The target is a polymerase beta nucleotidyltransferase domain-containing protein from Saganbacteria.

Target sequence: MFKRKLKMVTKEKADKVVDEIKKAVEPDEIYLFGSYVSGQTKENSDLDICIIKNDVKDKHQLLLKAKKSLINIGLPIDMLLFSKEGFTRRQNIWGSVQYEIFHKGRKVYGK

Starting binder sequence: MSKRLRIANRLADGVEYAYAEELGEEPDIDPDDDFMTPEELRNYKLTEEDKRFLREFARREPPYSDFVRRLLA

Backbone model:
């Protein structure tokens, strides 16, 4: 069914999401994580994204801008945003989401 | 993000937050992040899966071992 094919996370859709976030947010880094990265994608799986950006004054507003830029992609998208310092400080704390992203995720943009 | 991962993260960060408060220290957690407050943690009904996670968390993060033991008692 056409609708179900559009709900699967594909490499093409993931690449488009990354490109849209780069334009909307101007991030320092982007990680993908969760089922897409582990290869365990199911129908209706979210694409899980972590945005690293310094000097964000209004985290909620920036995430809303990013969400609006992605409205036509047709995927459920879960976005997190951290400063680099905040992310780095927690990336080795077992059980934190930053640990999951750093050790099991994949950096797809940034140095 | 899976529900299991979100619950596990909220529990771990919740323990860190509550322990820092017990010590009178500033928790190393952004208050705008998604974690269990001390009140939520106190009232949360831990499943067996939650308990297994918390025991492993305590093993890997030793400062929290005594706090977790008391929480699970």
């Amino acid at each position: 069914m056409f609708k179900r094919k559009l709900k699967m996370v594909t490499k093409e859709k993931a690449d488009k999401v990354v490109d849209e976030i780069k334009k909307a947010v101007e991030p320092d880094e982007i990680y993908l994580f969760g089922s897409y990265v582990s290869g365990q994608t199911k129908e209706n799986s979210d694409l899980d994204i972590c945005i690293i950006k310094n000097d964000v004054k209004d985290k909620h507003q920036l995430l809303l801008k990013a969400k609006k830029s992605l409205i036509n992609i047709g995927l459920p998208i879960d976005m997190l945003l951290f400063s680099k310092e905040g992310f780095t400080r927690r990336q080795n704390i077992w059980g934190s989401v930053q640990y999951e992203i750093f050790h099991k995720g994949r950096k797809v943009y940034g140095k | 993000m899976s529900k299991r991962l979100r619950i596990a993260n909220r529990l771990a960060d919740g323990v860190e937050y509550a322990y820092a408060e017990e010590l009178g220290e500033e928790p190393d957690i952004d208050p705008d992040d998604d974690f269990m407050t001390p009140e939520e943690l106190r009232n949360y009904k831990l499943t067996e899966e939650d308990k297994r996670f918390l025991r492993e968390f305590a093993r890997r993060e030793p400062p929290y071992s005594d706090f977790v033991r008391r929480l699970l008692a």

None of the binders here has been made or tested; their structures and binding effects are all predictions.

## Mutant 1

We begin with L5I/N9L/D13M/D33F. The binder's Leu5 rests against the target's Glu100, and Asn9 hydrogen-bonds to the backbone of Val97. Asp13 and Asp33 form salt bridges with the target's Arg90 and Lys59.

If these substitutions were made, binding would probably be severely compromised. No reliable complex emerges, so we keep the starting design. Trading three polar contacts for greasy side chains may be too much at once.

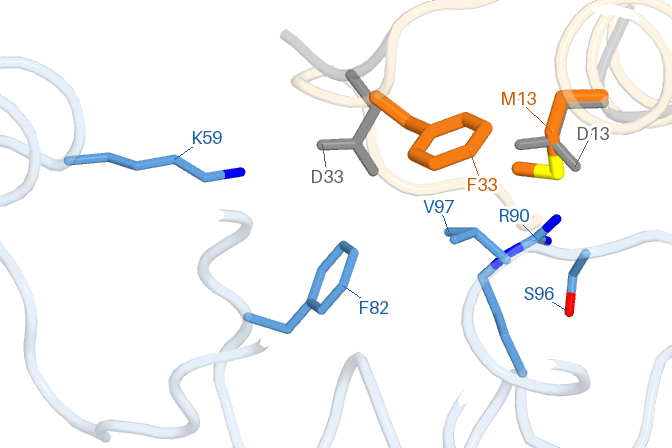
D33F and D13M, laid onto the earlier pose near the target's Lys59 and Arg90, with old side chains gray, new ones orange and target residues blue. The close-ups each come from a single predicted structure, whose polar contacts are dashed; a bond that most other predictions lack is treated as absent in the text.

## Mutant 2

Next comes D13Q/D30E/D33E/F53L. Besides the two bridging aspartates, this changes the binder's loop residue Asp30, which grazes the target's Lys59, and Phe53, which lies against the target's Trp94 and Gly95.

With these substitutions, the binder appears in the model to bind more tightly, and it becomes the current lead. Glu30 bridges to the target's Lys59, hydrogen-bonds to Ser83 and leans on Phe82. Gln13 and Leu53 make little contact, and Glu33 sits near the target's like-charged Asp78. The longer reach of Glu30 may help, but we cannot separate the four effects.

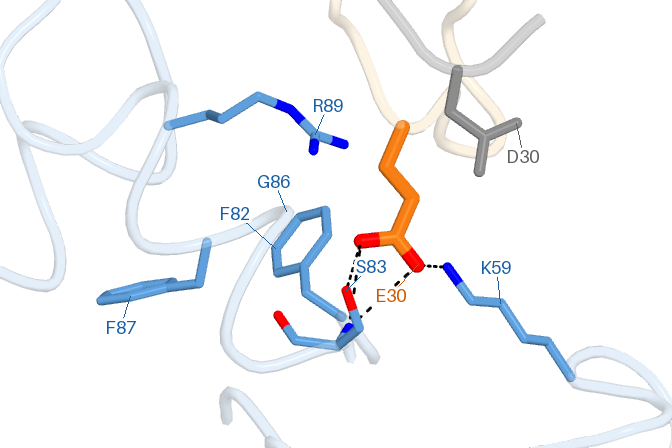
D30E beside the target's Lys59, Phe82 and Ser83.

## Mutant 3

Now take Q13D/E16L/E30D/R60K. In the current lead, Gln13 brushes the target's Arg90, Glu16 forms a salt bridge with it, Glu30 holds Lys59 and Ser83, and Arg60 lies against Trp94.

If you make these substitutions, predicted binding goes down sharply. Asp13 takes over the bridge to the target's Arg90, while Leu16 offers only nonpolar contact with Arg90 and Ile93. Asp30 keeps only Lys59, and Lys60 stays on Trp94. The binder's Arg6 also loses its bridge to the target's Asp78, so the cost may be spread over several sites.

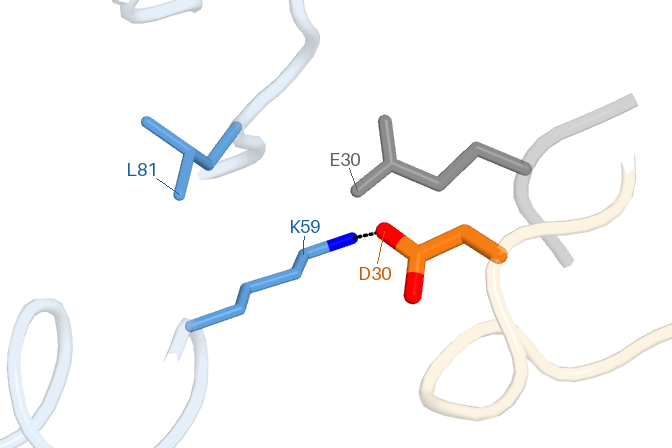
E30D near the target's Lys59 and Leu81, with the old binder laid onto the new pose.

## Mutant 4

L53F is a single substitution in the binder's third helix, where Leu53 has no lasting contact with the target.

If L53F were made, binding would probably be improved, and this mutant is now the current lead. The restored Phe53 covers the target's Trp94 and Gly95, and the binder's Glu16 and Phe57 both gain contact with Ile93. A broad aromatic ring likely reaches a surface that leucine cannot. Mutant 2, then, seems to have advanced despite its leucine.

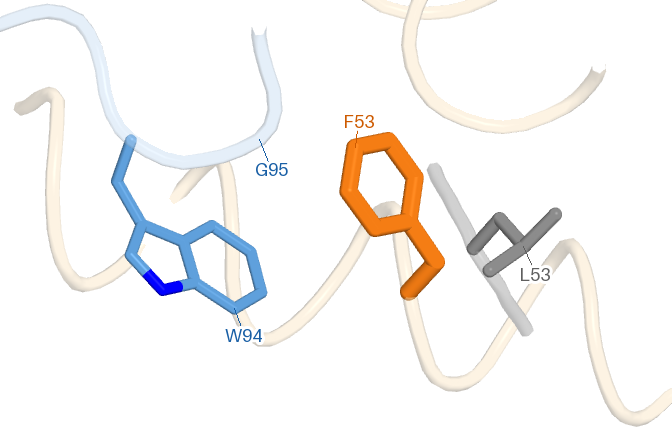
L53F beside the target's Trp94 and Gly95.

## Mutant 5

Consider A8Q/A12P/E16D/E56R. The binder's Ala8 and Ala12 skim the target's Gly95 and Arg90, respectively. Glu16 bridges to Arg90, and Glu56 rests on the target's Trp94.

With this set, the binder appears to bind far less tightly, and the prediction settles on no dependable arrangement. Pro12 is a natural suspect, since proline inside a helix breaks backbone hydrogen bonding, but it is not tried alone.

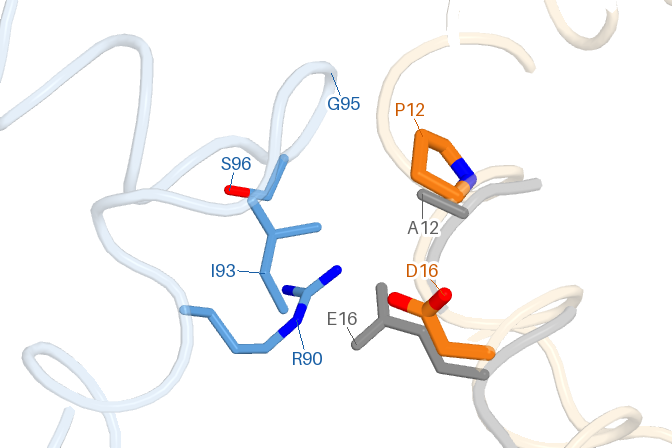
E16D and A12P, laid onto the earlier pose near the target's Arg90, Ile93 and Gly95.

## Mutant 6

In L11I/E16Y/E30D/F57A, the binder's Leu11 starts with no steady contact. Glu16 engages the target's Arg90 and Ile93, Glu30 engages Lys59, Phe82 and Ser83, and Phe57 spans Ile93 and Trp94.

If you make these changes, binding is expected to fall steeply. Ile11 stays out of the interface, Tyr16 keeps only the target's Ile93, Ala57 keeps only Trp94, and Asp30 hardly reaches Lys59. Losing two salt bridges and an aromatic ring together could explain the drop.

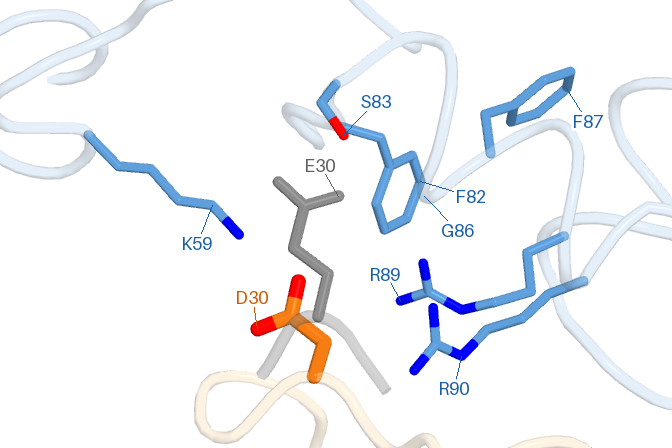
E30D among the target's Lys59, Phe82, Ser83 and Arg90.

## Mutant 7

Q13D changes only the binder's Gln13, which in the current lead lies against the target's Arg90.

If Q13D were made, binding would probably be compromised. Asp13 does form a salt bridge with Arg90, but the binder's Asn9 loses its hydrogen bond to that arginine, and Leu5 and Phe57 lose contact with the target's Val97 and Ile93. Perhaps a second acid beside Glu16 adds too little to pay for those losses. A new salt bridge is not automatically a gain.

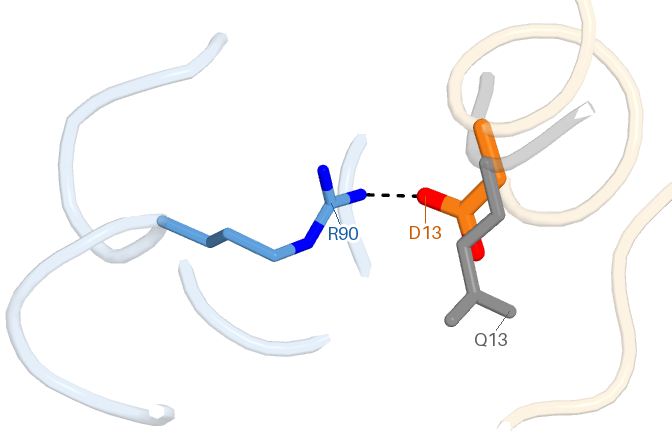
Q13D beside the target's Arg90.

## Mutant 8

R6N/N9Q/A12L/Q13A reworks the binder's first helix. Arg6 pairs with the target's Asp78, and Asn9 hydrogen-bonds to Arg90 and the Val97 backbone. Ala12 and Gln13 both sit by Arg90.

With these four, the modelled binder appears to bind much less tightly. Asn6 loses contact, Gln9 bonds to the target's Glu100 instead, Leu12 meets Gly95 and Ser96, and Ala13 scarcely reaches Arg90. The binder shifts, possibly because the helix has lost polar anchors while gaining bulk.

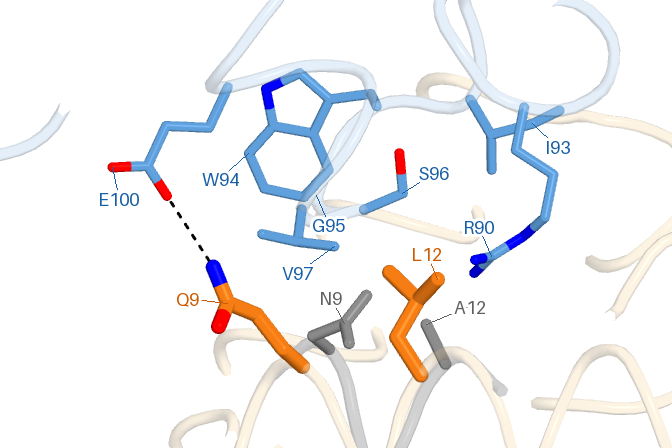
N9Q and A12L near the target's Gly95, Ser96, Val97 and Glu100.

## Mutant 9

F53P/F57T/R60K/E61Y takes us to the binder's third helix and the following loop. All four original residues touch the target's Ile93 to Gly95 stretch, and Glu61 hydrogen-bonds to the Trp94 backbone.

If you make these substitutions, computed binding goes far down. Pro53 still meets the target's Trp94, but Thr57 only skims it and Lys60 lets go. Tyr61 bonds to the Asn92 backbone in a shifted pose. Removing both phenylalanines and putting proline in a helix probably dismantles the cradle around the tryptophan.

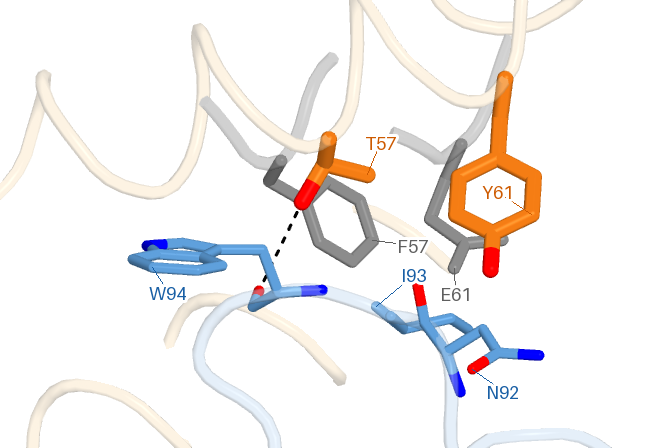
E61Y and F57T near the target's Asn92, Ile93 and Trp94, with the old binder laid onto the new pose.

## Mutant 10

Now we have N9L/E16Y/P31D/E56N. The binder's Asn9 bonds to the target's Arg90 and Val97, Glu16 bridges to Arg90, Pro31 grazes Lys59, and Glu56 touches Trp94.

If this combination were made, binding would probably be badly compromised. The model offers no trustworthy complex to inspect. One possible reason is that both polar partners of the target's Arg90 disappear together.

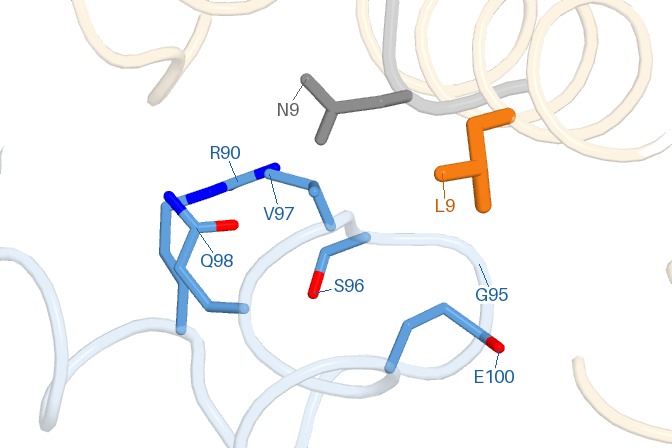
N9L near the target's Arg90, Ser96 and Val97.

## Mutant 11

E33L alters the binder's loop at Glu33, which has no persistent partner in the current lead.

With E33L, the binder appears in the prediction to bind about as tightly, so the current lead stays. Leu33 settles against the target's Phe82, a suitably hydrophobic neighbor, while the binder's Glu30 loses its hydrogen bond to the Ser83 backbone. The gain and loss may simply cancel.

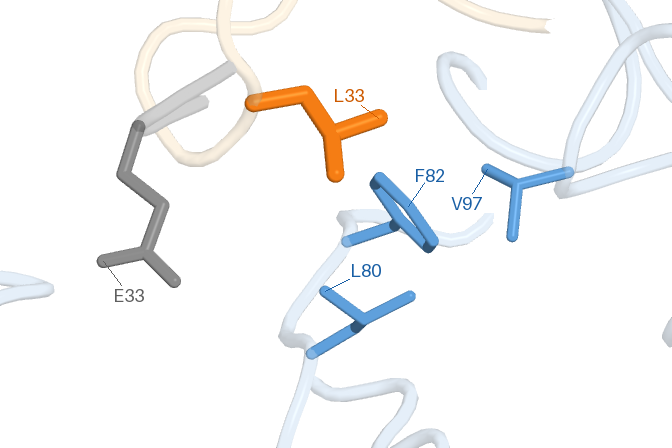
E33L beside the target's Leu80, Phe82 and Val97.

## Mutant 12

Next is R6Q/F53K/E56Q/E61D. The binder's Arg6 bridges to the target's Asp78, while Phe53, Glu56 and Glu61 all contact Trp94.

If you make these changes, predicted binding drops heavily, and no convincing pose remains. Given mutant 4, replacing the Phe53 ring with a charged lysine is a plausible cause, though losing Arg6 may matter too.

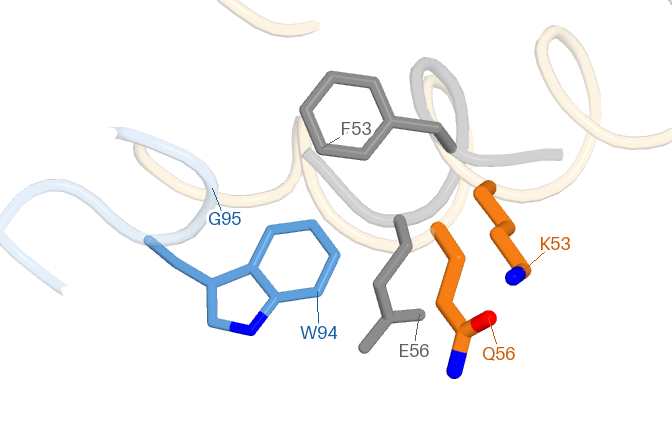
F53K and E56Q, laid onto the earlier pose by the target's Trp94 and Gly95.

## Mutant 13

A8R/N9L/E16K/E30D replaces the binder's Ala8, near the target's Gly95, and Asn9, bonded to Arg90 and Val97. It also changes Glu16 and Glu30, the partners of the target's Arg90 and Lys59.

If these substitutions were made, binding would probably be greatly compromised. The pose moves, and Arg8 finds no partner. Leu9 still touches the target's Ser96 and Val97, but its side chain cannot hydrogen-bond. Asp30 retains Lys59, whereas Lys16 loses Arg90. Placing positive charge near that arginine is likely unhelpful.

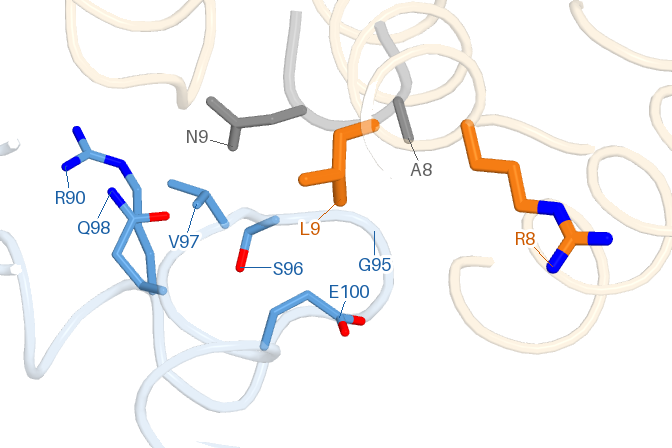
N9L and A8R near the target's Arg90, Gly95, Ser96 and Val97.

## Mutant 14

R60Q changes just the binder's Arg60, which lies against the target's Trp94.

With R60Q, the binder appears to bind less tightly in the model. Gln60 actually adds contact with the target's Ile93 and a hydrogen bond to the Trp94 backbone. However, the binder's Asn9 and Gln13 lose their hold on Arg90, and Glu61 loses Ile93. Those changes may outweigh the local gain in this background.

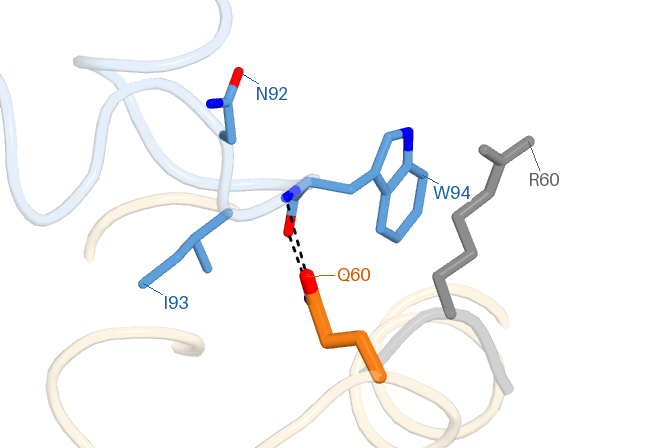
R60Q beside the target's Asn92, Ile93 and Trp94.

## Mutant 15

E56Q removes the charge from the binder's Glu56, another neighbor of the target's Trp94.

If you make E56Q, predicted binding stays put, and we keep the current lead. Gln56 gains the target's Ile93 and a bond to the Trp94 backbone, but the pose shifts and the binder's Met1 and Leu5 slip off Val97. The negative charge itself seems dispensable here.

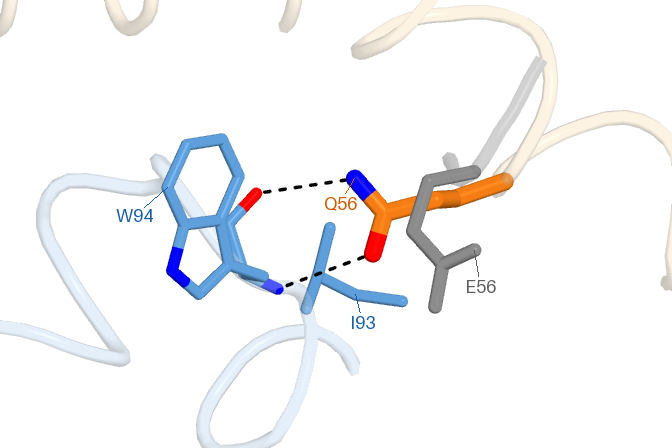
E56Q near the target's Ile93 and Trp94, with the old binder laid onto the new pose.

## Mutant 16

Consider L5Y/E16M/E30Y/E56Y. The binder's Leu5 lies against the target's Val97 and Glu100, Glu16 and Glu30 bridge to Arg90 and Lys59, and Glu56 touches Trp94.

If these were made, binding would probably be deeply compromised. No credible complex is found. Two salt bridges are removed, and three bulky tyrosines may be hard to accommodate.

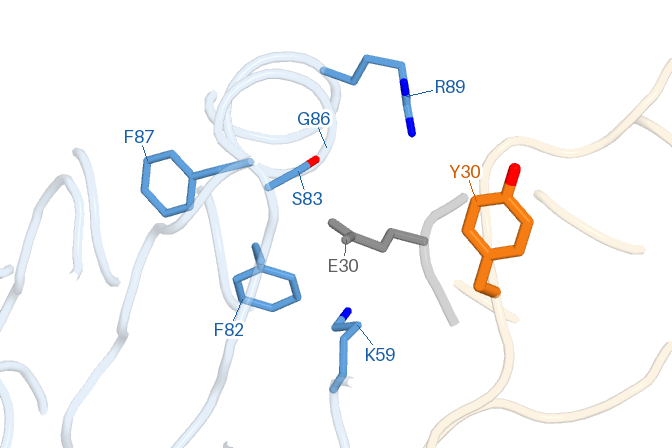
E30Y, laid onto the earlier pose near the target's Lys59, Phe82 and Ser83.

## Mutant 17

Now take E30D/E33L/R60Q/P63E. The binder's Glu30 holds the target's Lys59, Phe82 and Ser83, and Arg60 touches Trp94. Neither Glu33 nor Pro63, in the fourth helix, has a steady partner.

With this combination, the binder appears to bind more tightly in the model, making it the current lead. Asp30 hydrogen-bonds to the target's Gln98, and the binder's Asp32 takes over Lys59. Leu33 nestles against the target's Phe82 and Val97, Gln60 stays on Trp94, and Glu63 makes no contact.

Remember that, alone, E33L is predicted to be neutral and R60Q unfavorable. The loop's new set of contacts may explain the gain, but no single substitution can claim it.

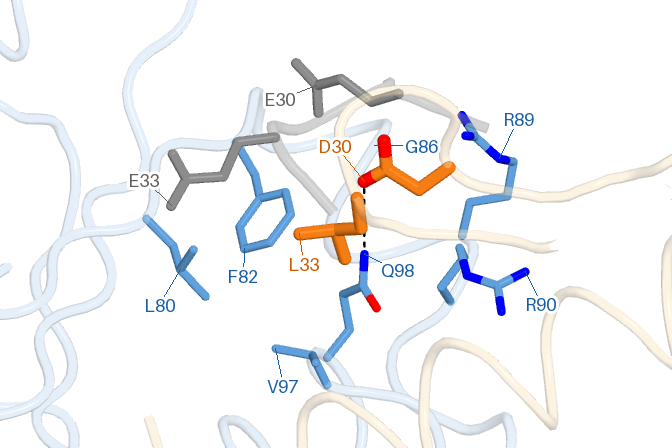
E30D and E33L near the target's Phe82, Val97 and Gln98.

## Mutant 18

In L5F/A8K/F53P/F57L, the binder's Leu5 starts against the target's Val97 and Glu100, and Ala8 skims Gly95. Phe53 and Phe57 both lie on the target's Trp94.

If you make these substitutions, expected binding goes down a long way, with no reliable pose. As in mutant 9, losing both rings and introducing a helical proline is a likely explanation.

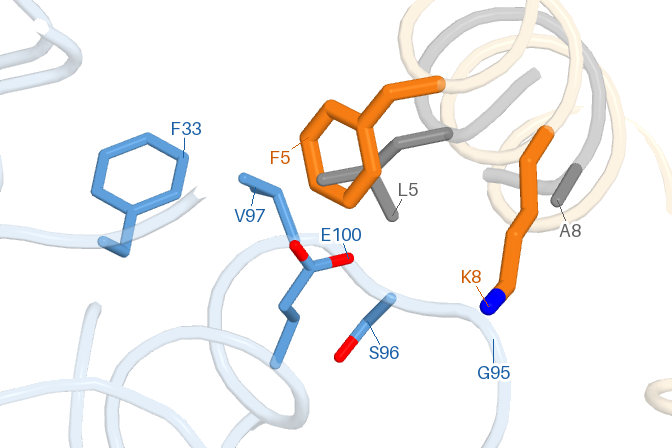
L5F and A8K near the target's Gly95, Val97 and Glu100.

## What the target wants

The best design is mutant 17, which carries D13Q/D33L/R60Q/P63E relative to the start. It is predicted to bind far better, with a confidently modelled interface.

Final binder sequence: MSKRLRIANRLAQGVEYAYAEELGEEPDIDPDLDFMTPEELRNYKLTEEDKRFLREFARQEPEYSDFVRRLLA

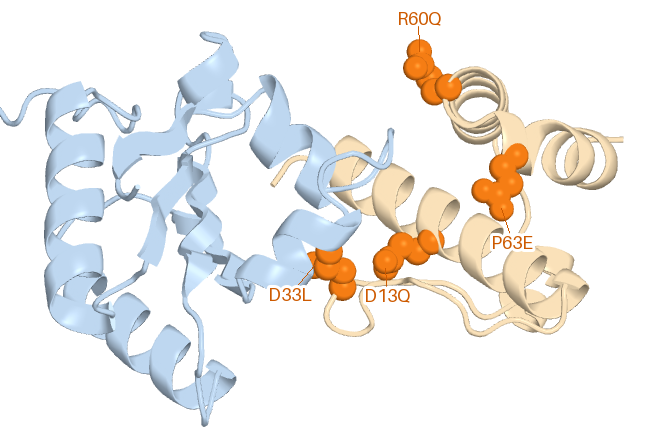
The final complex, with the target pale blue, the binder pale orange and side chains that differ from the start as orange spheres.

The predictions favor a cradle around the target's Trp94, built from the binder's Phe53, Glu56, Phe57, Gln60 and Glu61. The clearest evidence is for an aromatic ring at position 53, while position 56 also accepts glutamine.

At the binder's N-terminus, they favor keeping the Met1 backbone bonded to the target's Asp48 and Asp78, Leu5 against Val97, a positive Arg6 for Asp78, and a small polar Asn9 for the Val97 backbone. The binder's Glu16, Asp28 and Asp32 supply acids for the target's Arg90, Arg89 and Lys59, yet position 13 does better with neutral glutamine than with aspartate. In the loop, hydrophobic Leu33 suits the target's Phe82 and Val97, with Asp30 bonding to Gln98, though the benefit shows only in combination.

The predictions argue against prolines within the contact helices, stripping the rings from Phe53 and Phe57, and replacing Asn9 or Glu16. Those warnings come mostly from mutants with several substitutions, so the individual costs remain uncertain.